# Designing a minibinder against glutaredoxin

A cysteine, the first of the redox-active pair typical of glutaredoxins, is the most distinctive residue of this binding site. It sits in a target loop beside a lysine and two asparagines. The site also includes nonpolar methionine and valine side chains, a pair of glutamates and an arginine-bearing loop.

Glutaredoxin target sequence (possibly one domain of the protein): MEKKKNNNIIVYSKNNCGYCDKAKALLKGLGLSFEVKKMEEFESVDAMIEDIGKKVRSMPQIKIDGELVGGYNQLVEYYNKLGKVDFKGTIRNE

Starting minibinder, 88 residues: ERRLLRRLMRIVRRALRRGGPQAAQQAAQRFLQRNPNVSKRTYRRFYRWMKRILGADEFFRLFFGANGAKGKSEDKLVDLMMFQLQSP

This is the structural model for those sequences.
């Protein structure tokens, strides 16, 4: 049973962020649960960067099971490789 | 950077008068994305000016949301505003 990964998904987001909205919509469309951590709710920008684990210059940033996938485009690629979406991020109906 | 700050202020004030606080924020963002090397000192001056012209309540709501400024120092809020305005 240890081969099945727990889908612990964190979306790092900010206010007024179109790609953040697209990332959340994609995950919701795939029926996946995720936690949102908003930049503005961290103690500081530095605290957020420590939580992400890597210096970043843009939002969103998505972690899956503790590993940083990247932004929206990287999230699409992640699920495209799993056969769940096409390269445009359209959810596959299979 | 004084010339850059004065130009930013003029652009933002014009946007505020024509389109309100949301337009002012958008104008600031567009300007600062074209000027990525603006110092934190200049951002703090802009922060203080923007807070003054909008009033504290509207300024905090616009940039940080209803409760996002609570309990944070000006220094940390300037950092948050810098990240918000420099990133798309």
């Amino acid at each position: 049973m240890e081969k099945k990964k727990n889908n612990n998904i964190i979306v790092y987001s900010k206010n007024n962020c179109g790609y953040c909205d697209k990332a959340k919509a994609l995950l919701k469309g795939l029926g996946l649960s995720f936690e949102v951590k908003k930049m503005e709710e961290f103690e500081s920008v530095d605290a957020m960067i420590e939580d992400i684990g890597k210096k970043v210059r843009s939002m969103p940033q998505i972690k899956i099971d503790g590993e940083l996938v990247g932004g929206y485009n990287q999230l699409v690629e992640y699920y495209n490789k799993l056969g769940k979406v096409d390269f445009k991020g359209t959810i596959r109906n299979e | 950077e004084r010339r850059l700050l004065r130009r930013l202020m003029r652009i933002v004030r014009r946007a505020l008068r024509r389109g309100g606080p949301q337009a002012a924020q958008q104008a600031a963002q567009r300007f600062l994305q074209r000027n990525p090397n603006v110092s934190k000192r200049t951002y703090r001056r802009f922060y203080r000016w923007m807070k003054r012209i909008l009033g504290a309540d509207e300024f905090f709501r616009l940039f940080f949301g209803a409760n996002g400024a609570k309990g944070k120092s000006e220094d940390k809020l300037v950092d948050l505003m810098m990240f918000q305005l420099q990133s798309p």

All structures and binding outcomes here come from a computer model of the interface, not from measurement. Each design is compared with the parent sequence, meaning the best one so far, and substitutions are always in the binder.

At the start, the binder's fifth helix lays Leu80 and Phe83 against target Met39 and Val45. Binder Lys72, in the preceding loop, reaches the backbone of target Glu40, and the binder's tail lies near target Lys14.

## The nonpolar patch and its edges

The first design changes Phe83 to Leu. The original ring, on helix 5, rests against target Met39, Val45, Met48, Arg57, Ser58 and Met59. Predicted binding after this substitution is far worse than that of the parent sequence, and the binder no longer has a reliable placement on the target. Since leucine is also nonpolar, hydrophobicity alone appears insufficient here, and side-chain shape probably matters.

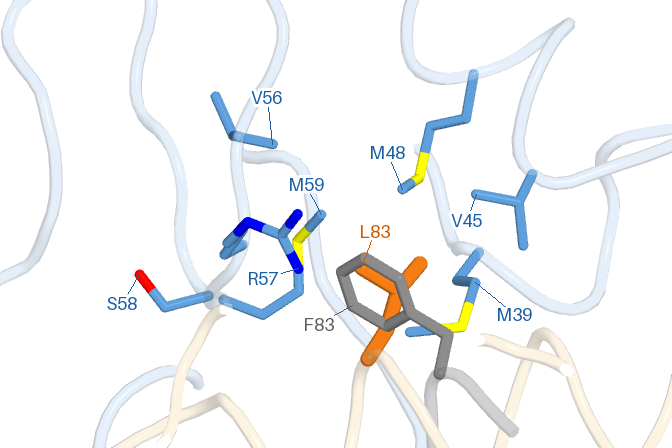
Phe83 to Leu, with the old side chain in gray, the new one in orange, and target Met39, Val45, Met48 and Val56 through Met59 in blue. The close-ups each come from a single predicted structure, whose polar contacts are dashed; a bond that most other predictions lack is treated as absent in the text.

Phe63, on binder helix 4, only grazes target Asn15 and Glu40, and the next design makes it Lys. With this substitution applied, binding is expected to be greatly reduced. No convincing bound arrangement emerges. Such slight contacts do not explain the loss, though the ring may support the binder's own fold in a way a charged chain cannot.

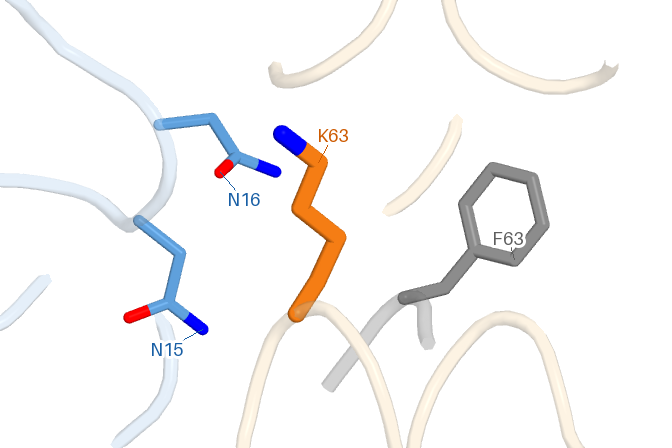
Phe63 to Lys, overlaid on the parent's pose beside target Asn15 and Asn16.

In the binder's tail, Ser87 lightly brushes target Lys14, Arg57 and Ser58, and is changed to Arg. In simulations of the complex, this variant binds far less favorably than the parent sequence, and its position is uncertain. A long, positive side chain may be both crowded and repelled between the target's lysine and arginine.

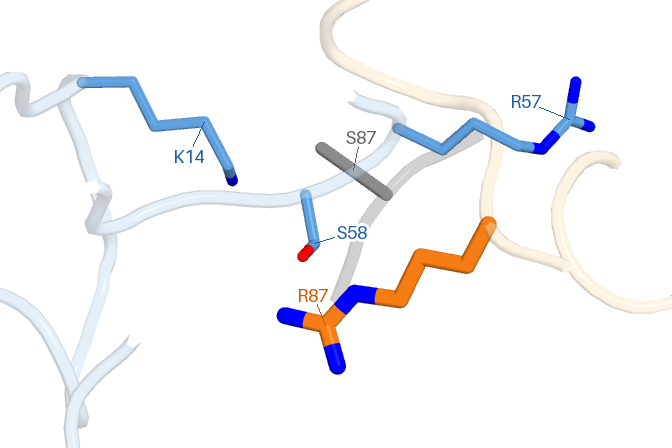
Ser87 to Arg, overlaid on the parent's pose with target Lys14, Arg57 and Ser58.

Leu80 to Met alters a helix 5 residue that lies against target Met39 and Val45. The change seems to help predicted binding. Met80 keeps the contact with target Val45 and meets Glu40 and Ser44 in place of Met39. Its flexible, unbranched chain plausibly follows this surface better than a forked leucine does. This design becomes the parent sequence.

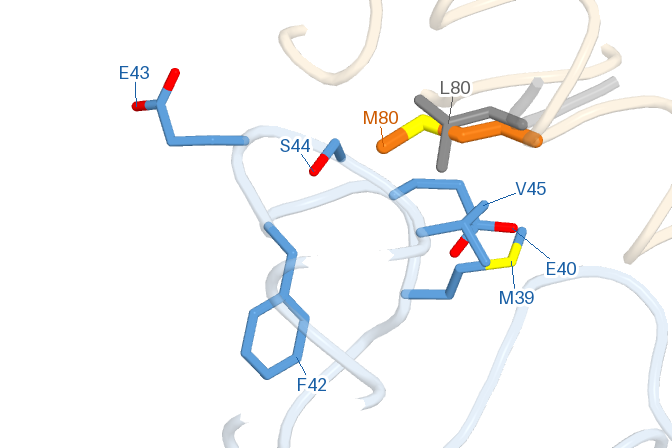
Leu80 to Met, with target Met39, Glu40 and Phe42 through Val45.

Binder Phe83, which now touches target Val56 as well as its earlier partners, is next changed to Gln. By the model's estimate, this is likely a large setback. The complex has no dependable geometry, possibly because a polar amide gives up water on entering the patch and finds few hydrogen-bond partners in return.

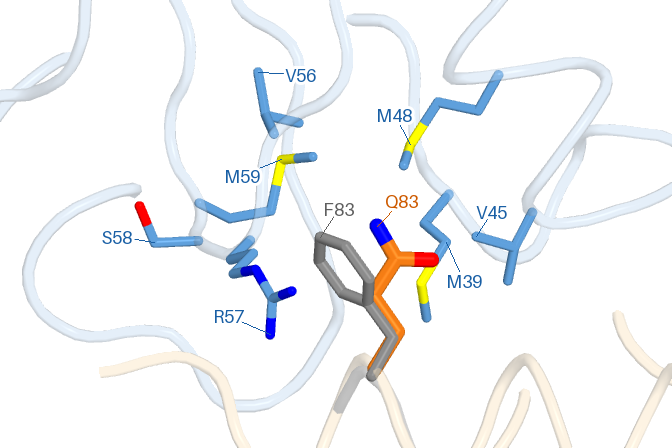
Phe83 to Gln, placed on the parent's pose among target Met39, Val45, Met48 and Val56 through Met59.

## The loop before helix 5 and the helix face

One design combines Phe64 to Met, Gly65 to Ser and Lys72 to Glu. In the parent sequence, Phe64 on helix 4 skims target Asn15 and Glu40, and Gly65 in the following loop skims Asn15. Binder Lys72 hydrogen-bonds to the backbone of target Glu40 and Phe42 and leans on Glu43. The computed verdict is an impaired binder.

Met64 and Glu72 have no lasting contact with the target, while Ser65 hydrogen-bonds to target Asn16. The binder shifts, losing contact with target Ser44 and gaining contacts with Tyr19, Arg57 and Met59. Reversing a charge beside two target glutamates is a plausible cause, but this design does not separate the three substitutions.

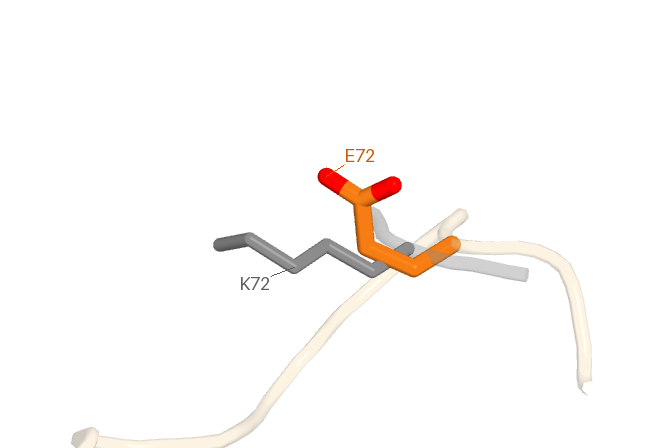
Lys72 to Glu, with the old binder laid onto the new pose and no target residue near enough to draw.

Phe83 to Asp replaces the ring that spans target Met39, Val45, Met48 and Val56 through Met59. Modelled binding after the substitution is far worse than that of the parent sequence, with no trustworthy placement. Target Arg57 is close by, but it apparently cannot offset the cost of putting a short, charged side chain among nonpolar ones.

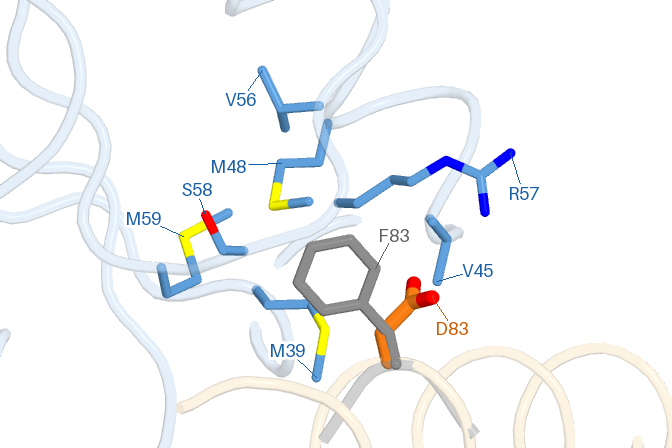
Phe83 to Asp, superimposed on the parent's pose with target Met39, Val45, Met48 and Val56 through Met59.

The same Phe83, with the same contacts, is then changed to Ile. With this substitution applied, binding is predicted to be enhanced. Ile83 covers a smaller area, made up of target Met39, Val45, Arg57 and Ser58. Elsewhere, binder Met80 picks up target Met39, and the backbones of binder Leu62 and Phe64 form hydrogen bonds to target Asn16 and Asn15, respectively. Binder Gln25 loses its bond to target Asn16, while binder Lys72 and Met80 come away from target Glu43 and Ser44.

Isoleucine branches close to the backbone, and that compact shape may let the neighboring residues seat better. Leucine was tried before Met80 was present, so the two isomers are not strictly compared. Ile83 joins Met80 in the parent sequence.

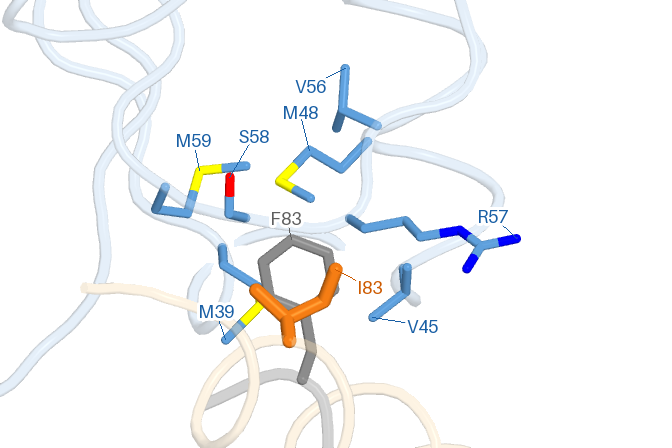
Phe83 to Ile, with target Met39, Val45, Met48 and Val56 through Met59.

Binder Met80 now nestles against target Met39, Glu40 and Val45, and the next design makes it Phe. In simulations, this variant binds far less favorably than the parent sequence. The ring touches target Met39, Glu43, Ser44 and Val45, and other contacts appear nearby, but both backbone hydrogen bonds to the target asparagines disappear. A rigid ring may hold the binder in a way that spoils the fit at helix 4.

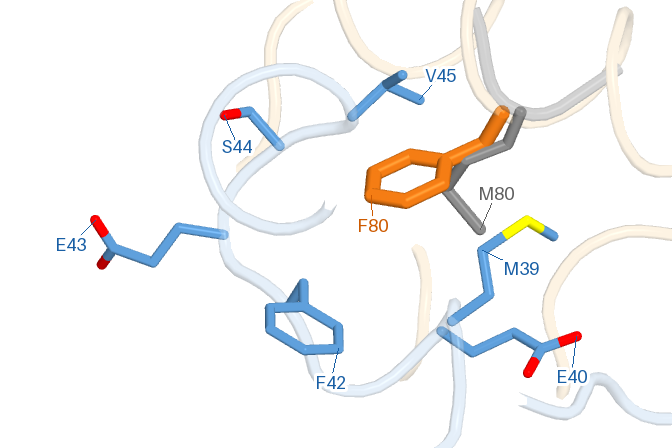
Met80 to Phe, beside target Met39, Glu40 and Phe42 through Val45.

Another design joins Met80 to Phe with Phe64 to Ile and Ser87 to Asp. Met80 starts with the same contacts, the Phe64 backbone bonds to target Asn15, and Ser87 touches target Ser58 and bonds to the Met59 backbone. The model's verdict is an impaired binder.

The binder changes position. Ile64 only grazes target Asn15 and Glu40, Phe80 meets target Met39, Glu40, Ser44 and Val45, and Asp87 adds a salt bridge to target Lys14. The predicted loss is smaller than with Phe80 alone. The salt bridge may compensate in part, although its effect cannot be separated from that of Ile64.

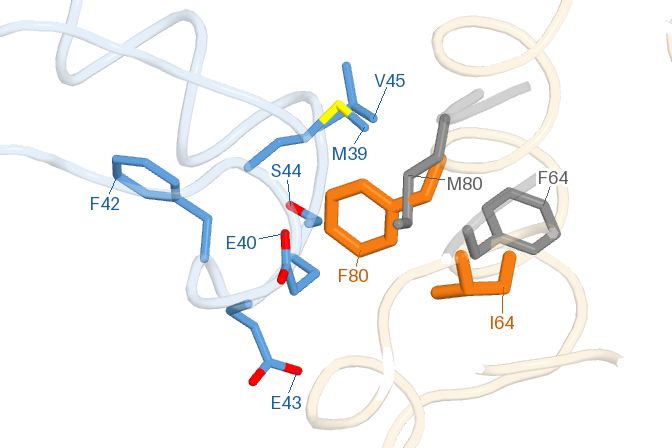
Met80 to Phe and Phe64 to Ile, with target Met39, Glu40 and Phe42 through Val45.

## The charged rims and the patch between them

Lys72 to Ile changes the binder loop residue that lies along target Glu40 and hydrogen-bonds to the backbone of Glu40 and Phe42. The change seems to hurt predicted binding badly, leaving no well-defined complex. An isoleucine side chain cannot donate hydrogen bonds to backbone carbonyls, and the loss of positive charge probably also counts on this acidic rim.

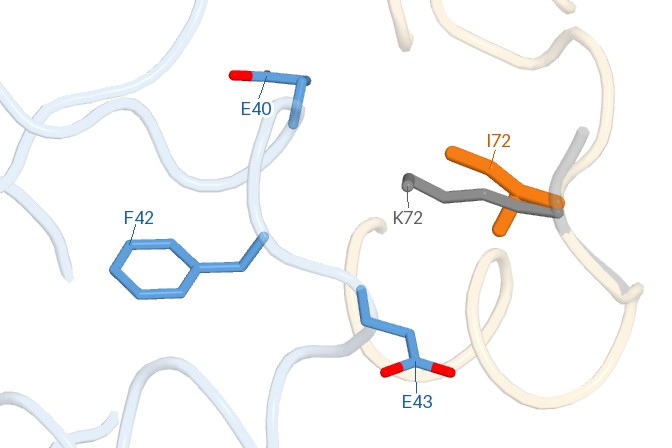
Lys72 to Ile, overlaid on the parent's pose with target Glu40, Phe42 and Glu43.

Gln84, on binder helix 5, is at this stage in only faint contact with target Lys14, and is changed to Tyr. In the model this is likely a wash. Tyr84 lies against target Lys14, Asn15 and Met39 and hydrogen-bonds to the Asn15 backbone. There appears to be room for a ring, but the added contacts bring no clear predicted gain, and the parent sequence keeps Gln84.

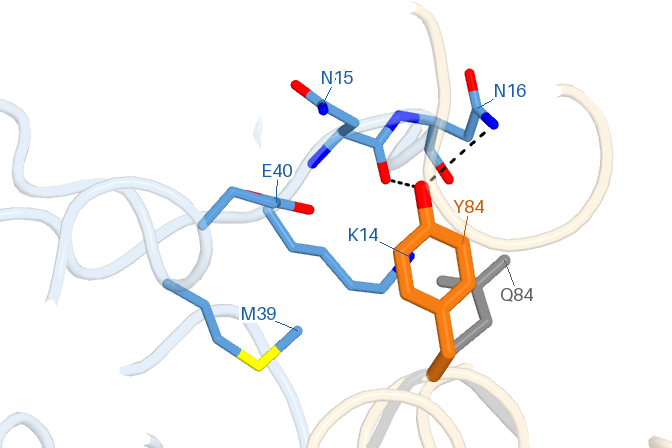
Gln84 to Tyr, with target Lys14, Asn15, Asn16, Met39 and Glu40.

Binder Lys72, with its bonds to the backbone of target Glu40 and Phe42, is next changed to Asp. In simulations, the variant binds far less favorably than the parent sequence and cannot be placed with confidence. A carboxylate cannot replace those bonds and is probably repelled by the target glutamates. Together with the Glu and Ile designs, this suggests a need for a long, positive hydrogen-bond donor.

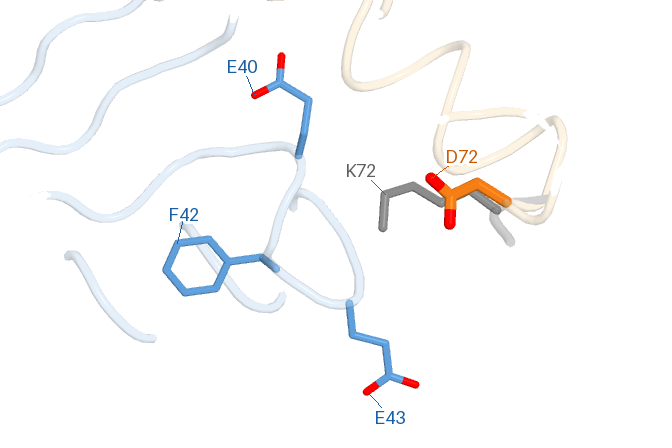
Lys72 to Asp, placed on the parent's pose beside target Glu40, Phe42 and Glu43.

Met80 to Tyr revisits the binder side chain that rests on target Met39, Glu40 and Val45. The computed verdict is a severely impaired binder. Tyr80 keeps those partners and hydrogen-bonds to the backbone of target Met39 and Phe42, while binder Lys72 loses its own bond to Phe42. The hydroxyl may compete with the lysine, but phenylalanine also fares poorly, so ring bulk is the simpler inference.

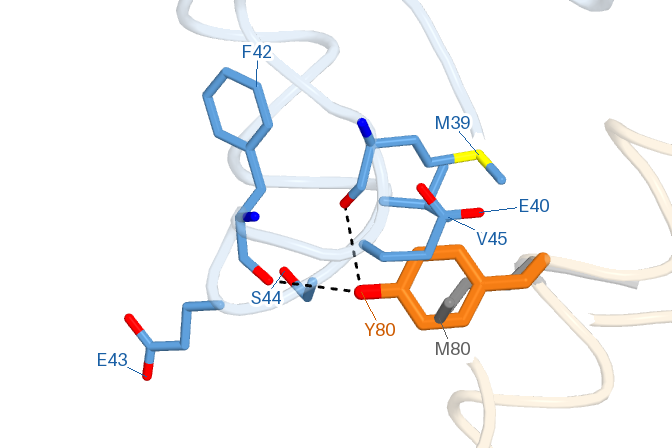
Met80 to Tyr, with target Met39, Glu40 and Phe42 through Val45.

Binder Ile83, seated against target Met39, Val45, Arg57 and Ser58, is changed to Glu. Predicted binding afterward is far worse than that of the parent sequence, and no reliable complex results. As with Gln and Asp, the likely difficulty is burying a polar group against methionine and valine.

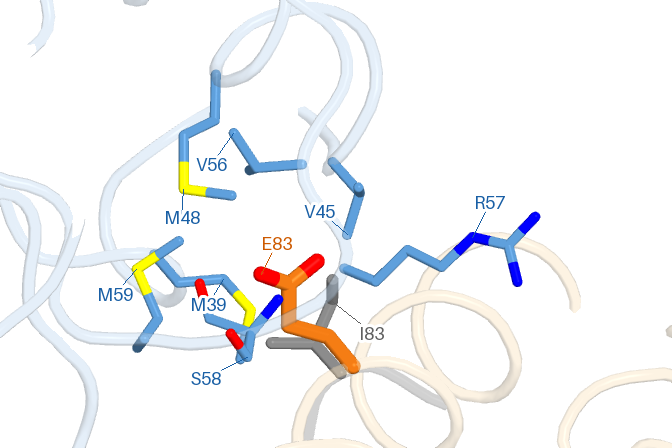
Ile83 to Glu, superimposed on the parent's pose with target Met39, Val45, Met48 and Val56 through Met59.

The next design changes Met80 to Val, where the binder meets target Met39, Glu40 and Val45. With this substitution applied, binding is expected to be sharply reduced. Val80 hardly reaches target Met39 and Val45. The binder shifts, gaining tail contacts but losing hydrogen bonds to target Asn15, Asn16 and Glu40. Valine seems too short and the rings too bulky, which points to methionine's combination of reach and flexibility.

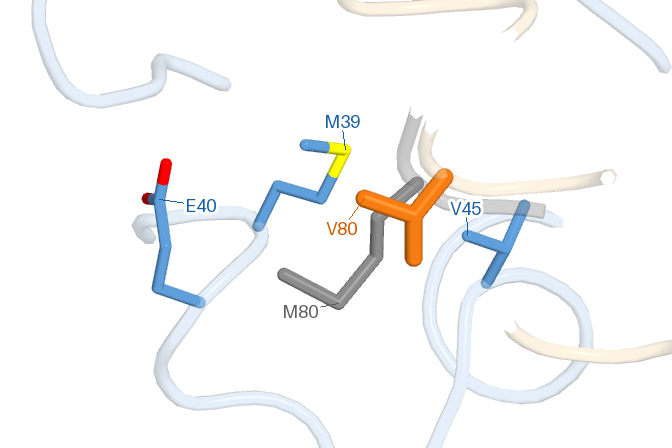
Met80 to Val, with target Met39, Glu40 and Val45.

## The target's asparagine loop

Gly65 to Ser alters the residue just after binder helix 4, which lightly touches target Asn15 and Asn16. The change seems to hurt greatly in the model. Ser65 makes the same faint contacts, but the backbone bonds from binder Leu62 and Phe64 to those asparagines are lost, as is the bond from binder Lys72 to target Phe42. Glycine may permit a backbone turn that positions both the end of the helix and the loop.

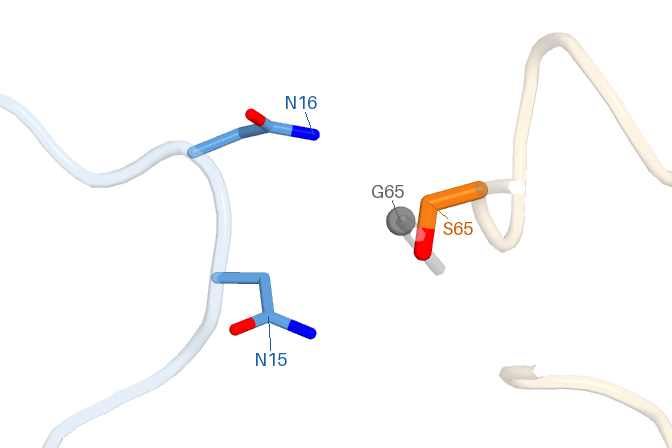
Gly65 to Ser, beside target Asn15 and Asn16.

A further design combines Gln25 to Asn, Leu32 to Ala and Leu62 to Val. Gln25 and Leu32, on binder helix 2, have no persistent target contact, while Leu62 on helix 4 bonds through its backbone to target Asn16. By the model's estimate, the combination is likely an improvement.

Asn25 and Ala32 still make no lasting contact, and Val62 only brushes target Asn16. In the tail, binder Ser87 leaves target Ser58, settles against Lys14 and Met59, and gains a backbone hydrogen bond to Lys14. Contacts at the substituted positions do not explain the gain. An adjustment of the binder's internal packing is possible, but no single substitution can take the credit. All three are kept.

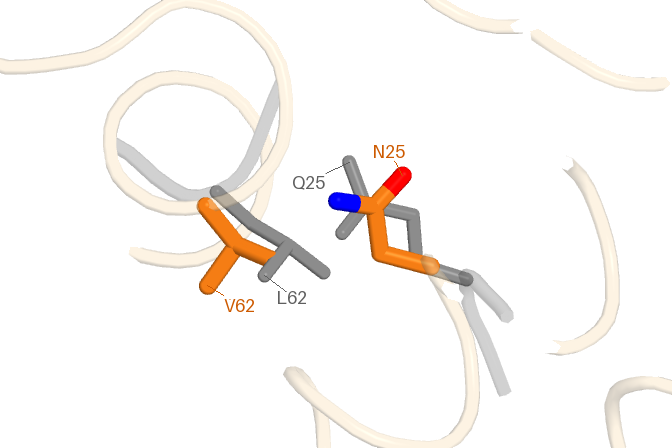
Leu62 to Val and Gln25 to Asn, with no target residue close enough to show.

## The whole interface

The best design carries Gln25 to Asn, Leu32 to Ala, Leu62 to Val, Leu80 to Met and Phe83 to Ile. It is predicted to bind far better than the starting minibinder, and its interface is modelled with confidence.

Final sequence: ERRLLRRLMRIVRRALRRGGPQAANQAAQRFAQRNPNVSKRTYRRFYRWMKRILGADEFFRVFFGANGAKGKSEDKLVDMMMIQLQSP

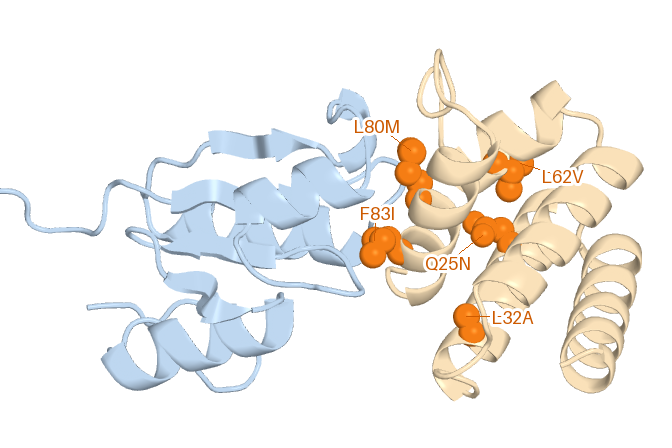
The final complex, with the target in pale blue, the binder in pale orange and the side chains that differ from the start as orange spheres.

The predictions favor an interface centered on two well-fitted nonpolar side chains over target Met39 and Val45: a slender, flexible Met at binder position 80 and a compact Ile at 83. On one side, they favor binder Lys72 donating hydrogen bonds to the backbone of target Glu40 and Phe42. On the other, the best design keeps a small binder Ser87 between target Lys14 and Met59. Binder Phe63 and Gly65 are worth retaining despite their slight contacts, probably for structural reasons, while position 84 accepts either Gln or Tyr.

The predictions disfavor polar or acidic residues at binder position 83, and Leu there fares poorly in the starting background. They also disfavor aromatic rings or a short Val at 80, acidic residues or Ile at 72, Lys at 63, Ser at 65 and Arg at 87. On this target, they reward a close match of shape and charge more than added contacts.